Biochemist: The target is a winged helix-turn-helix domain-containing protein from Bacillota: LMGALGSNTTAQEKTLLAFKGLTIDLNTYTVHTNKEEISLTGKELELLKFFTSNPGQVFTKTQLFRNVWDDNYIEDDNTVMVHIRKLRKKIEINPSNPKFIQTVWGIGYKFVGEKLED

The starting antibody Fv, numbered sequentially along each chain, is: VH: QVQLVQSGAEVKKPGASVKVSCKASGYTFTNYGISWVRQAPGQGIEWMGWINNYYGFANYAQKVQGRVTMTTDRSTSTAYMDLRSLRSDDTAVYYCARVDPDQEDDDPNHVAIDVWGQGTTVTVSS VL: DVVMTQSPLSLPVTLGQPASISCRSSQSLLSFLGINLLNWFQQRPGQSPRRLIYKASNRASGVPDRFSGSGSGTDFTLKISRVEAEDVGFYYCMQNKSSQGTFGGGTKVEIK

The predicted pose of the binder on its target:
Amino acid sequence: LMGALGSNTTAQEKTLLAFKGLTIDLNTYTVHTNKEEISLTGKELELLKFFTSNPGQVFTKTQLFRNVWDDNYIEDDNTVMVHIRKLRKKIEINPSNPKFIQTVWGIGYKFVGEKLED
Amino acid sequence: QVQLVQSGAEVKKPGASVKVSCKASGYTFTNYGISWVRQAPGQGIEWMGWINNYYGFANYAQKVQGRVTMTTDRSTSTAYMDLRSLRSDDTAVYYCARVDPDQEDDDPNHVAIDVWGQGTTVTVSS
Amino acid sequence: DVVMTQSPLSLPVTLGQPASISCRSSQSLLSFLGINLLNWFQQRPGQSPRRLIYKASNRASGVPDRFSGSGSGTDFTLKISRVEAEDVGFYYCMQNKSSQGTFGGGTKVEIK
Repeated sequence: LMGALGSNTTAQEKTLLAFKGLTIDLNTYTVHTNKEEISLTGKELELLKFFTSNPGQVFTKTQLFRNVWDDNYIEDDNTVMVHIRKLRKKIEINPSNPKFIQTVWGIGYKFVGEKLED
Repeated sequence: QVQLVQSGAEVKKPGASVKVSCKASGYTFTNYGISWVRQAPGQGIEWMGWINNYYGFANYAQKVQGRVTMTTDRSTSTAYMDLRSLRSDDTAVYYCARVDPDQEDDDPNHVAIDVWGQGTTVTVSS
Repeated sequence: DVVMTQSPLSLPVTLGQPASISCRSSQSLLSFLGINLLNWFQQRPGQSPRRLIYKASNRASGVPDRFSGSGSGTDFTLKISRVEAEDVGFYYCMQNKSSQGTFGGGTKVEIK
């Protein structure tokens, strides 16, 4: 019994990010909210992973673009904002008053969340 | 109630610097930003930059990039604009104005100005 | 840069009559959400500017209802339904869609 569950437990724990009201499964590209399980696109997951790896840190649209979209993409002023909106529709209870992905007016965006231990 | 009171007029020589202050009252300073603009004699209004009062991050207009520093002191609810290497074409009335963060649009770069200070005349002449 | 063009540059008006000021932008001021990011400011002689209109048509607090804004995209209008003596001064449009905000050149309103 130890072999099957033991060999996968550490990898699965590293691929799950848990916050109060939000759990992110990096292997299946899904999020679990208080409401339901929702699938993310690849870029939506990459953006959310970047945010949740840097909680509380404010990023400009340009900084988010550079860290989530590689050198093969041409920066468009709307690309980041469109993906922020898509993420909010999927993870926020009220996308018009977001609690996780917050706008910092004049600078950019940040992620706020209470990380759950293990 | 909401008030922005600026420091007094300045006369400077080319090459000097000037620091204009803007003291805010009647609201929670760190919930808003401060924008700086200027109006040269007989000309229209030109935006110089703005600062988020909570984080202290500033965004500057390209024309003054490298010569301007915007700061805040949240303990006194005061914003500062320091313009260096002054030229005669920097002669203007400098205004601070409050940035209102209550935009319906989610784009952080859409900065709205609502309340203006009284202006500070800066004259640069040799 | 977004270029803002106002007309007329000078607007002599008769007390009690309507006045209209035009503002045209070189680019659409509609945000992704369809909000027109266009503001109007009034600067009375010897005073600092004050906000009259935001988001193209919303009157700021304390602004008399004789002031109204309209338009969308690239073409905007400020109207004063009945001009009063205290309406003398300069009027500026301003776009806040770009991170580099820009103002129109101004319109001087005078009583003739």

Structural biologist: All the structures and binding effects here come from computation rather than measurement.

Biochemist: Would heavy Y55F+D106Y make binding worse or better than in the starting design, our first template?

Structural biologist: Worse, by prediction, so the template stays. Heavy Tyr55 hydrogen-bonds to target Lys110, while heavy Asp106 forms a salt bridge with target Arg88. The changes remove both the hydroxyl and the charge, but the candidate has no reliable pose to show which matters.

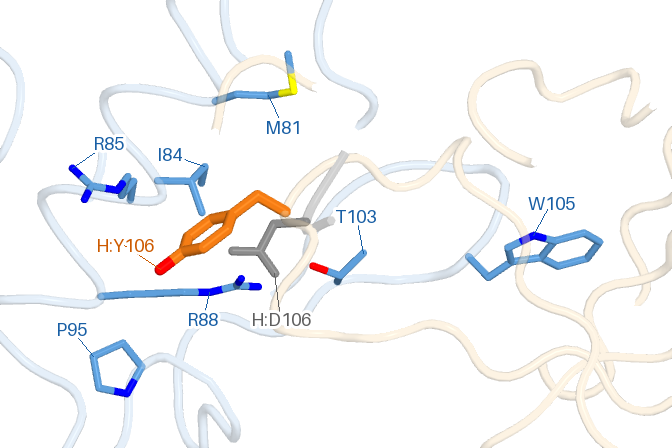
Heavy D106Y, with the old side chain gray, the new one orange, and target residues including Arg85 and Arg88 blue. Dashes in these pictures mark polar contacts in a single prediction; a bond that most other predictions lack is treated as absent in the text.

Biochemist: Does heavy D105G+P108R improve binding, or is it a liability?

Structural biologist: It's a large predicted liability. Heavy Asp105 only grazes target Met81, but heavy Pro108 nestles against target Lys61, Trp105, Ile107, Gly108 and Tyr109. No convincing pose emerges. A long, positive arginine may fit poorly there, and glycine may loosen the loop.

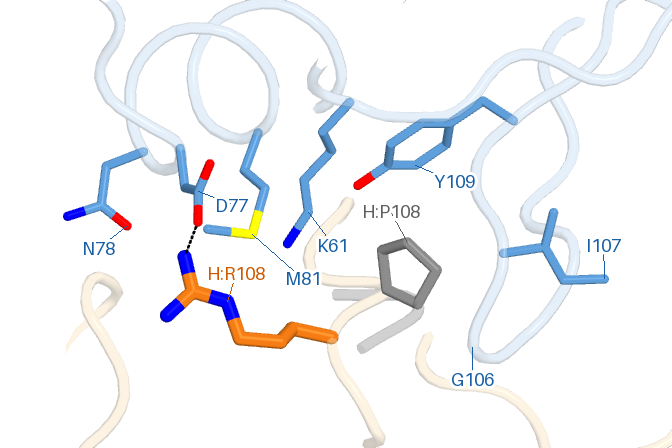
Heavy P108R with target Lys61, Gly106, Ile107 and Tyr109.

Biochemist: Does heavy D102M+N109D+A112S bind more tightly or more loosely than the template?

Structural biologist: More tightly in the model, so it becomes the template. In CDR-H3, heavy Asn109 hardly reaches target Lys61, whereas aspartate packs against it and forms a salt bridge. Heavy Asp107 also gains packing there, though heavy Tyr55 loses target Val58 and Ile107. Heavy positions 102 and 112 make no lasting contact before or after, so charge pairing is the likeliest explanation, although it isn't isolated.

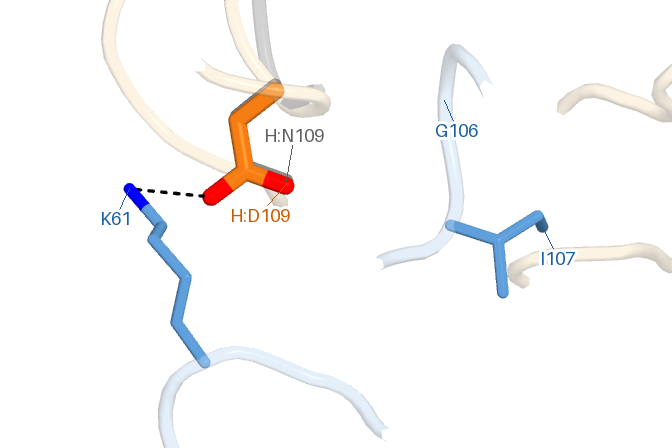
Heavy N109D with target Lys61, Gly106 and Ile107.

Biochemist: Which better describes heavy A58K + light F32R, a stronger binder or a weaker one?

Structural biologist: A much weaker one, as modelled. Light Phe32 in CDR-L1 rests against target Asn78, Met81 and Val82, a largely hydrophobic patch that arginine only skims and probably suits poorly. Heavy Asp107 and Pro108 also lose packing against target Lys61. Heavy position 58 has no steady contact either way.

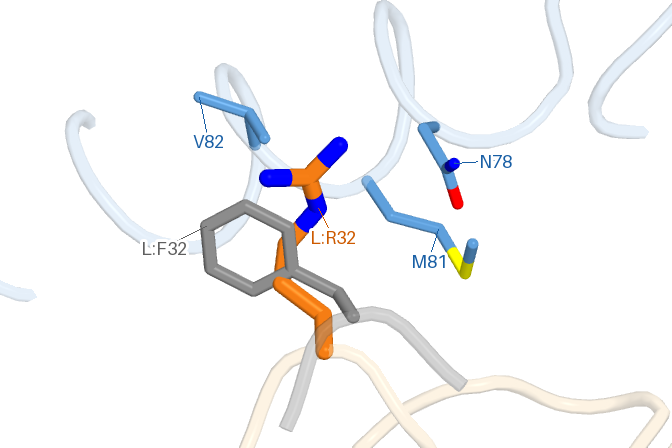
Light F32R with target Asn78, Met81 and Val82.

Biochemist: In what direction, if any, would heavy D107N+D109N move binding?

Structural biologist: Sharply downward, by prediction. Both aspartates form salt bridges with target Lys61, and the candidate finds no dependable pose. Asparagine keeps roughly their shape without their charge, suggesting that the charge matters.

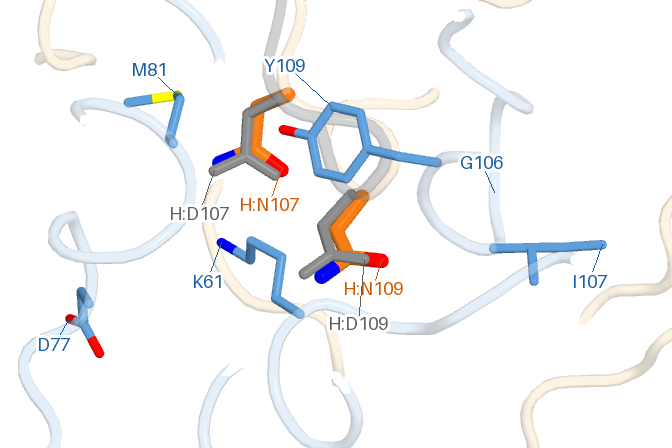
Heavy D107N+D109N with target Lys61, Met81 and Tyr109.

Biochemist: Would heavy F57Y+V99L make this a worse binder or a better one?

Structural biologist: A better one, as computed, and both changes enter the template. In CDR-H2, heavy Tyr57 lies against target Val58 and Ile107, just as phenylalanine does. Neither valine nor leucine at heavy position 99 steadily touches the target. The contacts don't explain the gain.

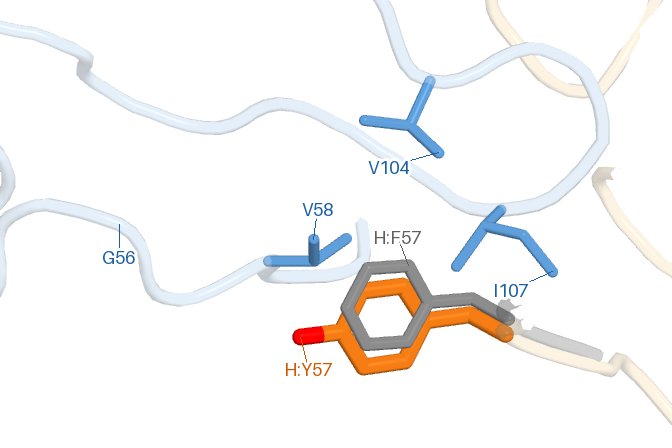
Heavy F57Y with target Val58, Val104 and Ile107.

Biochemist: Is heavy Y57F+D109N an improvement or a liability?

Structural biologist: A predicted liability, so neither reversal is kept. The ring at heavy position 57 retains its partners, but heavy Asn109 loses the salt bridge and merely brushes target Lys61. That points toward the lost charge, without excluding a role for the hydroxyl.

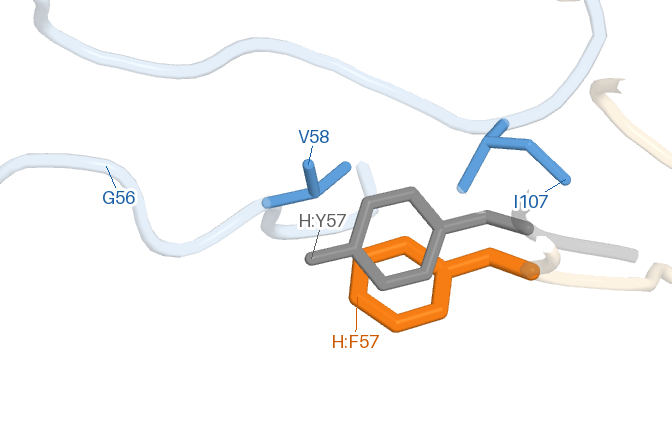
Heavy Y57F with target Gly56, Val58 and Ile107.

Biochemist: Would heavy P101M+E104Q + light K97S bind more tightly or more loosely?

Structural biologist: Far more loosely, the model says. Heavy Met101 still meets target Trp105, as proline does. Faint contacts disappear between heavy Glu104 and target Arg85, and between light Lys97 and target Asp77. These hardly explain so large a drop, though proline's rigidity or longer-range charge attraction may matter.

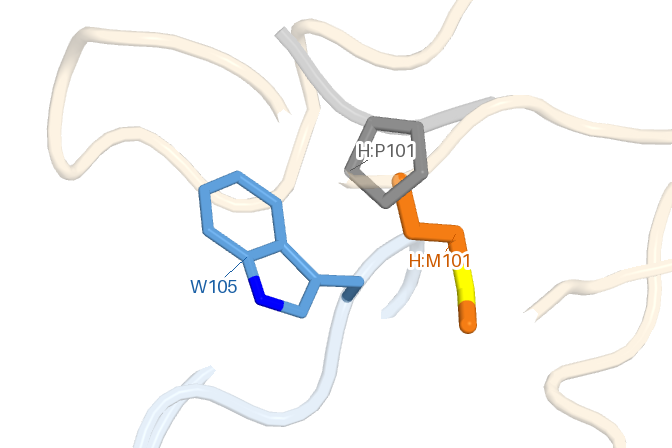
Heavy P101M with target Trp105.

Biochemist: Is heavy A58Y+P108R a stronger binder than the template, or a weaker one?

Structural biologist: It's predicted to be far weaker, with no trustworthy pose. Heavy Ala58 only grazes target Ile107, whereas heavy Pro108 packs closely and shares a backbone hydrogen bond with target Gly106. Both candidates carrying this arginine fare badly, which implicates it, though neither tests it alone.

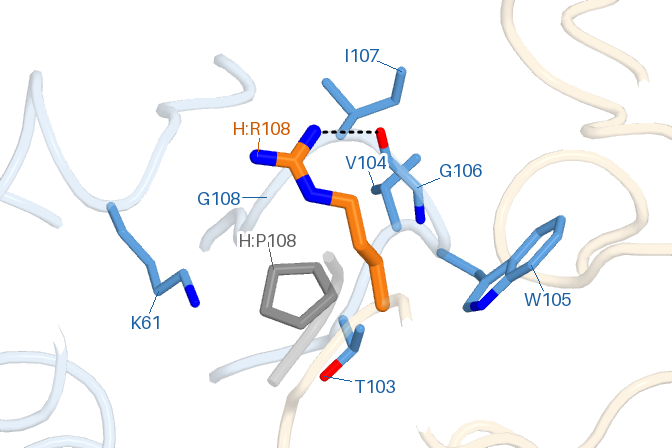
Heavy P108R with target Lys61, Gly106, Ile107 and Gly108.

Biochemist: Which way, if any, would heavy D106N+D109R move binding?

Structural biologist: Steeply downward in the prediction, leaving the pose uncertain. In the template, heavy Asp106 pairs with target Arg85 and Arg88, and heavy Asp109 with target Lys61. Neutralizing one acid and reversing the other's charge probably trades attraction for repulsion.

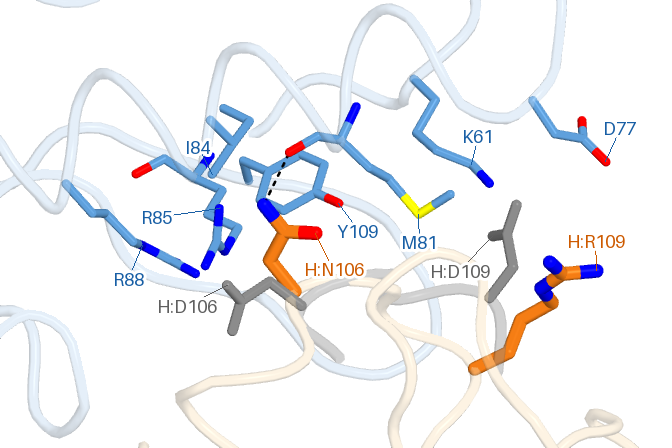
Heavy D106N+D109R with target Lys61, Arg85 and Arg88.

Biochemist: Would heavy Y55F+Q103R make binding worse or better?

Structural biologist: Better, as modelled, making this the template. Heavy Phe55 gives up tyrosine's hydrogen bond, by now to target Gln102, but stays against target Val104 and Lys110. Heavy Arg103 packs against target Trp105, which glutamine scarcely reaches, and heavy Glu104 gains a backbone hydrogen bond to target Arg85. Arginine's attraction to aromatic rings may help, but neither change can take sole credit.

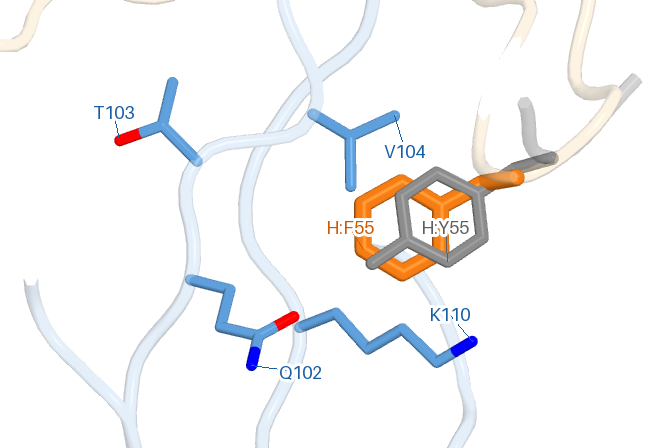
Heavy Y55F with target Gln102, Val104 and Lys110.

Biochemist: Does heavy R103W+V111A help binding or hinder it?

Structural biologist: It's expected to hinder it greatly. Heavy Arg103 and Val111 both lean on target Trp105, with the valine also meeting target Gly106. A bulky tryptophan might crowd that site while alanine leaves a gap, but there is no reliable pose to confirm either.

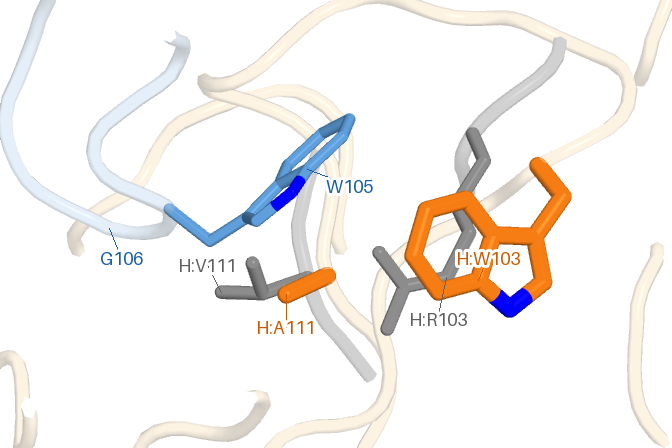
Heavy R103W+V111A, laid onto the template's pose, with target Trp105 and Gly106.

Biochemist: Does heavy Y54R+P101R hold the target more tightly or more loosely?

Structural biologist: Much more loosely, by prediction. Heavy position 54 makes no lasting contact either way, and heavy Arg101 retains proline's contact with target Trp105. However, heavy Arg103 loses that tryptophan, heavy Glu104 its hydrogen bond to target Arg85, and heavy Val111 its packing against target Gly106. Proline may therefore shape the loop for its neighbors.

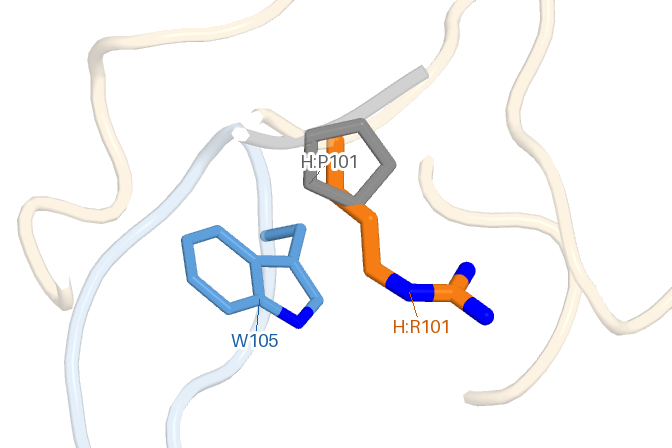
Heavy P101R with target Trp105.

Biochemist: Which describes heavy N59W+D109L, stronger or weaker?

Structural biologist: Far weaker, as computed. Heavy Asn59 skims target Gly106 and Ile107, and tryptophan skims only the glycine. Heavy Leu109 still lies against target Lys61 but cannot form aspartate's salt bridge, suggesting that packing alone is insufficient there.

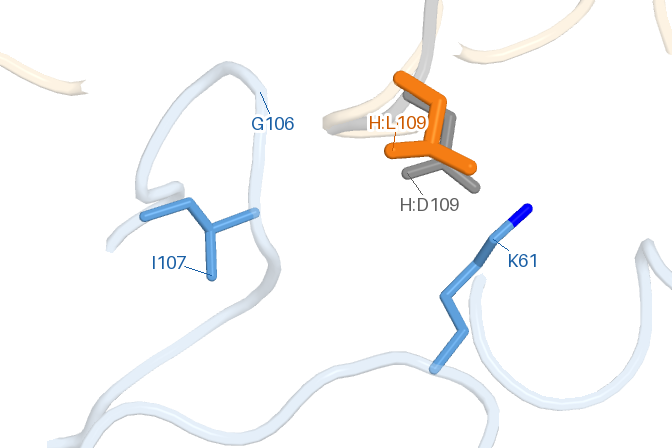
Heavy D109L with target Lys61, Gly106 and Ile107.

Biochemist: Which design is best overall?

Structural biologist: The template carrying heavy Y55F+F57Y+V99L+D102M+Q103R+N109D+A112S. It has a confidently modelled interface and is predicted to bind far better than the start: VH: QVQLVQSGAEVKKPGASVKVSCKASGYTFTNYGISWVRQAPGQGIEWMGWINNYFGYANYAQKVQGRVTMTTDRSTSTAYMDLRSLRSDDTAVYYCARLDPMREDDDPDHVSIDVWGQGTTVTVSS VL: DVVMTQSPLSLPVTLGQPASISCRSSQSLLSFLGINLLNWFQQRPGQSPRRLIYKASNRASGVPDRFSGSGSGTDFTLKISRVEAEDVGFYYCMQNKSSQGTFGGGTKVEIK

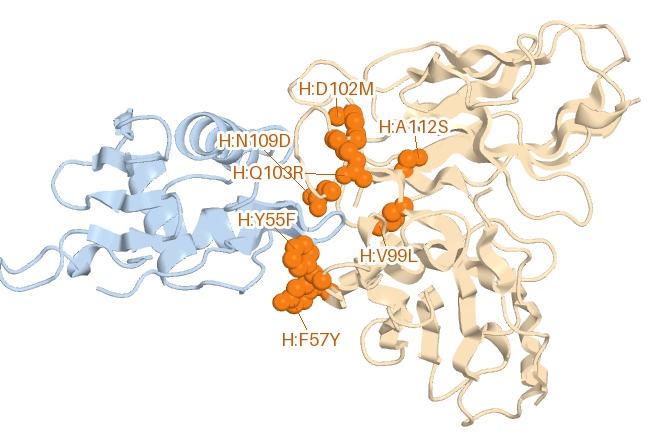
The final complex, with the target pale blue, the binder pale orange, and side chains that differ from the start as orange spheres.

Biochemist: What does this target want from a binder?

Structural biologist: The predictions favor an acidic stretch in CDR-H3, with heavy Asp106 facing target Arg85 and Arg88, and heavy Asp107 and Asp109 facing target Lys61. Among these acids, compact heavy Pro108 fits against target Gly106 through Tyr109. Around target Trp105, they favor heavy Pro101, Arg103 and Val111.

Aromatic rings cover much of the rest: heavy Phe55 on target Val104, heavy Tyr57 on target Val58 and Ile107, and light Phe32 on target Met81 and Val82. Heavy Trp50 and Asn52 hydrogen-bond to the target's backbone, though no candidate varies them.

Because the changes come in groups, individual preferences remain inferences. Still, the predictions argue against neutralizing or reversing those aspartates, replacing either proline, resizing the side chains now around target Trp105, or putting a positive charge in place of light Phe32.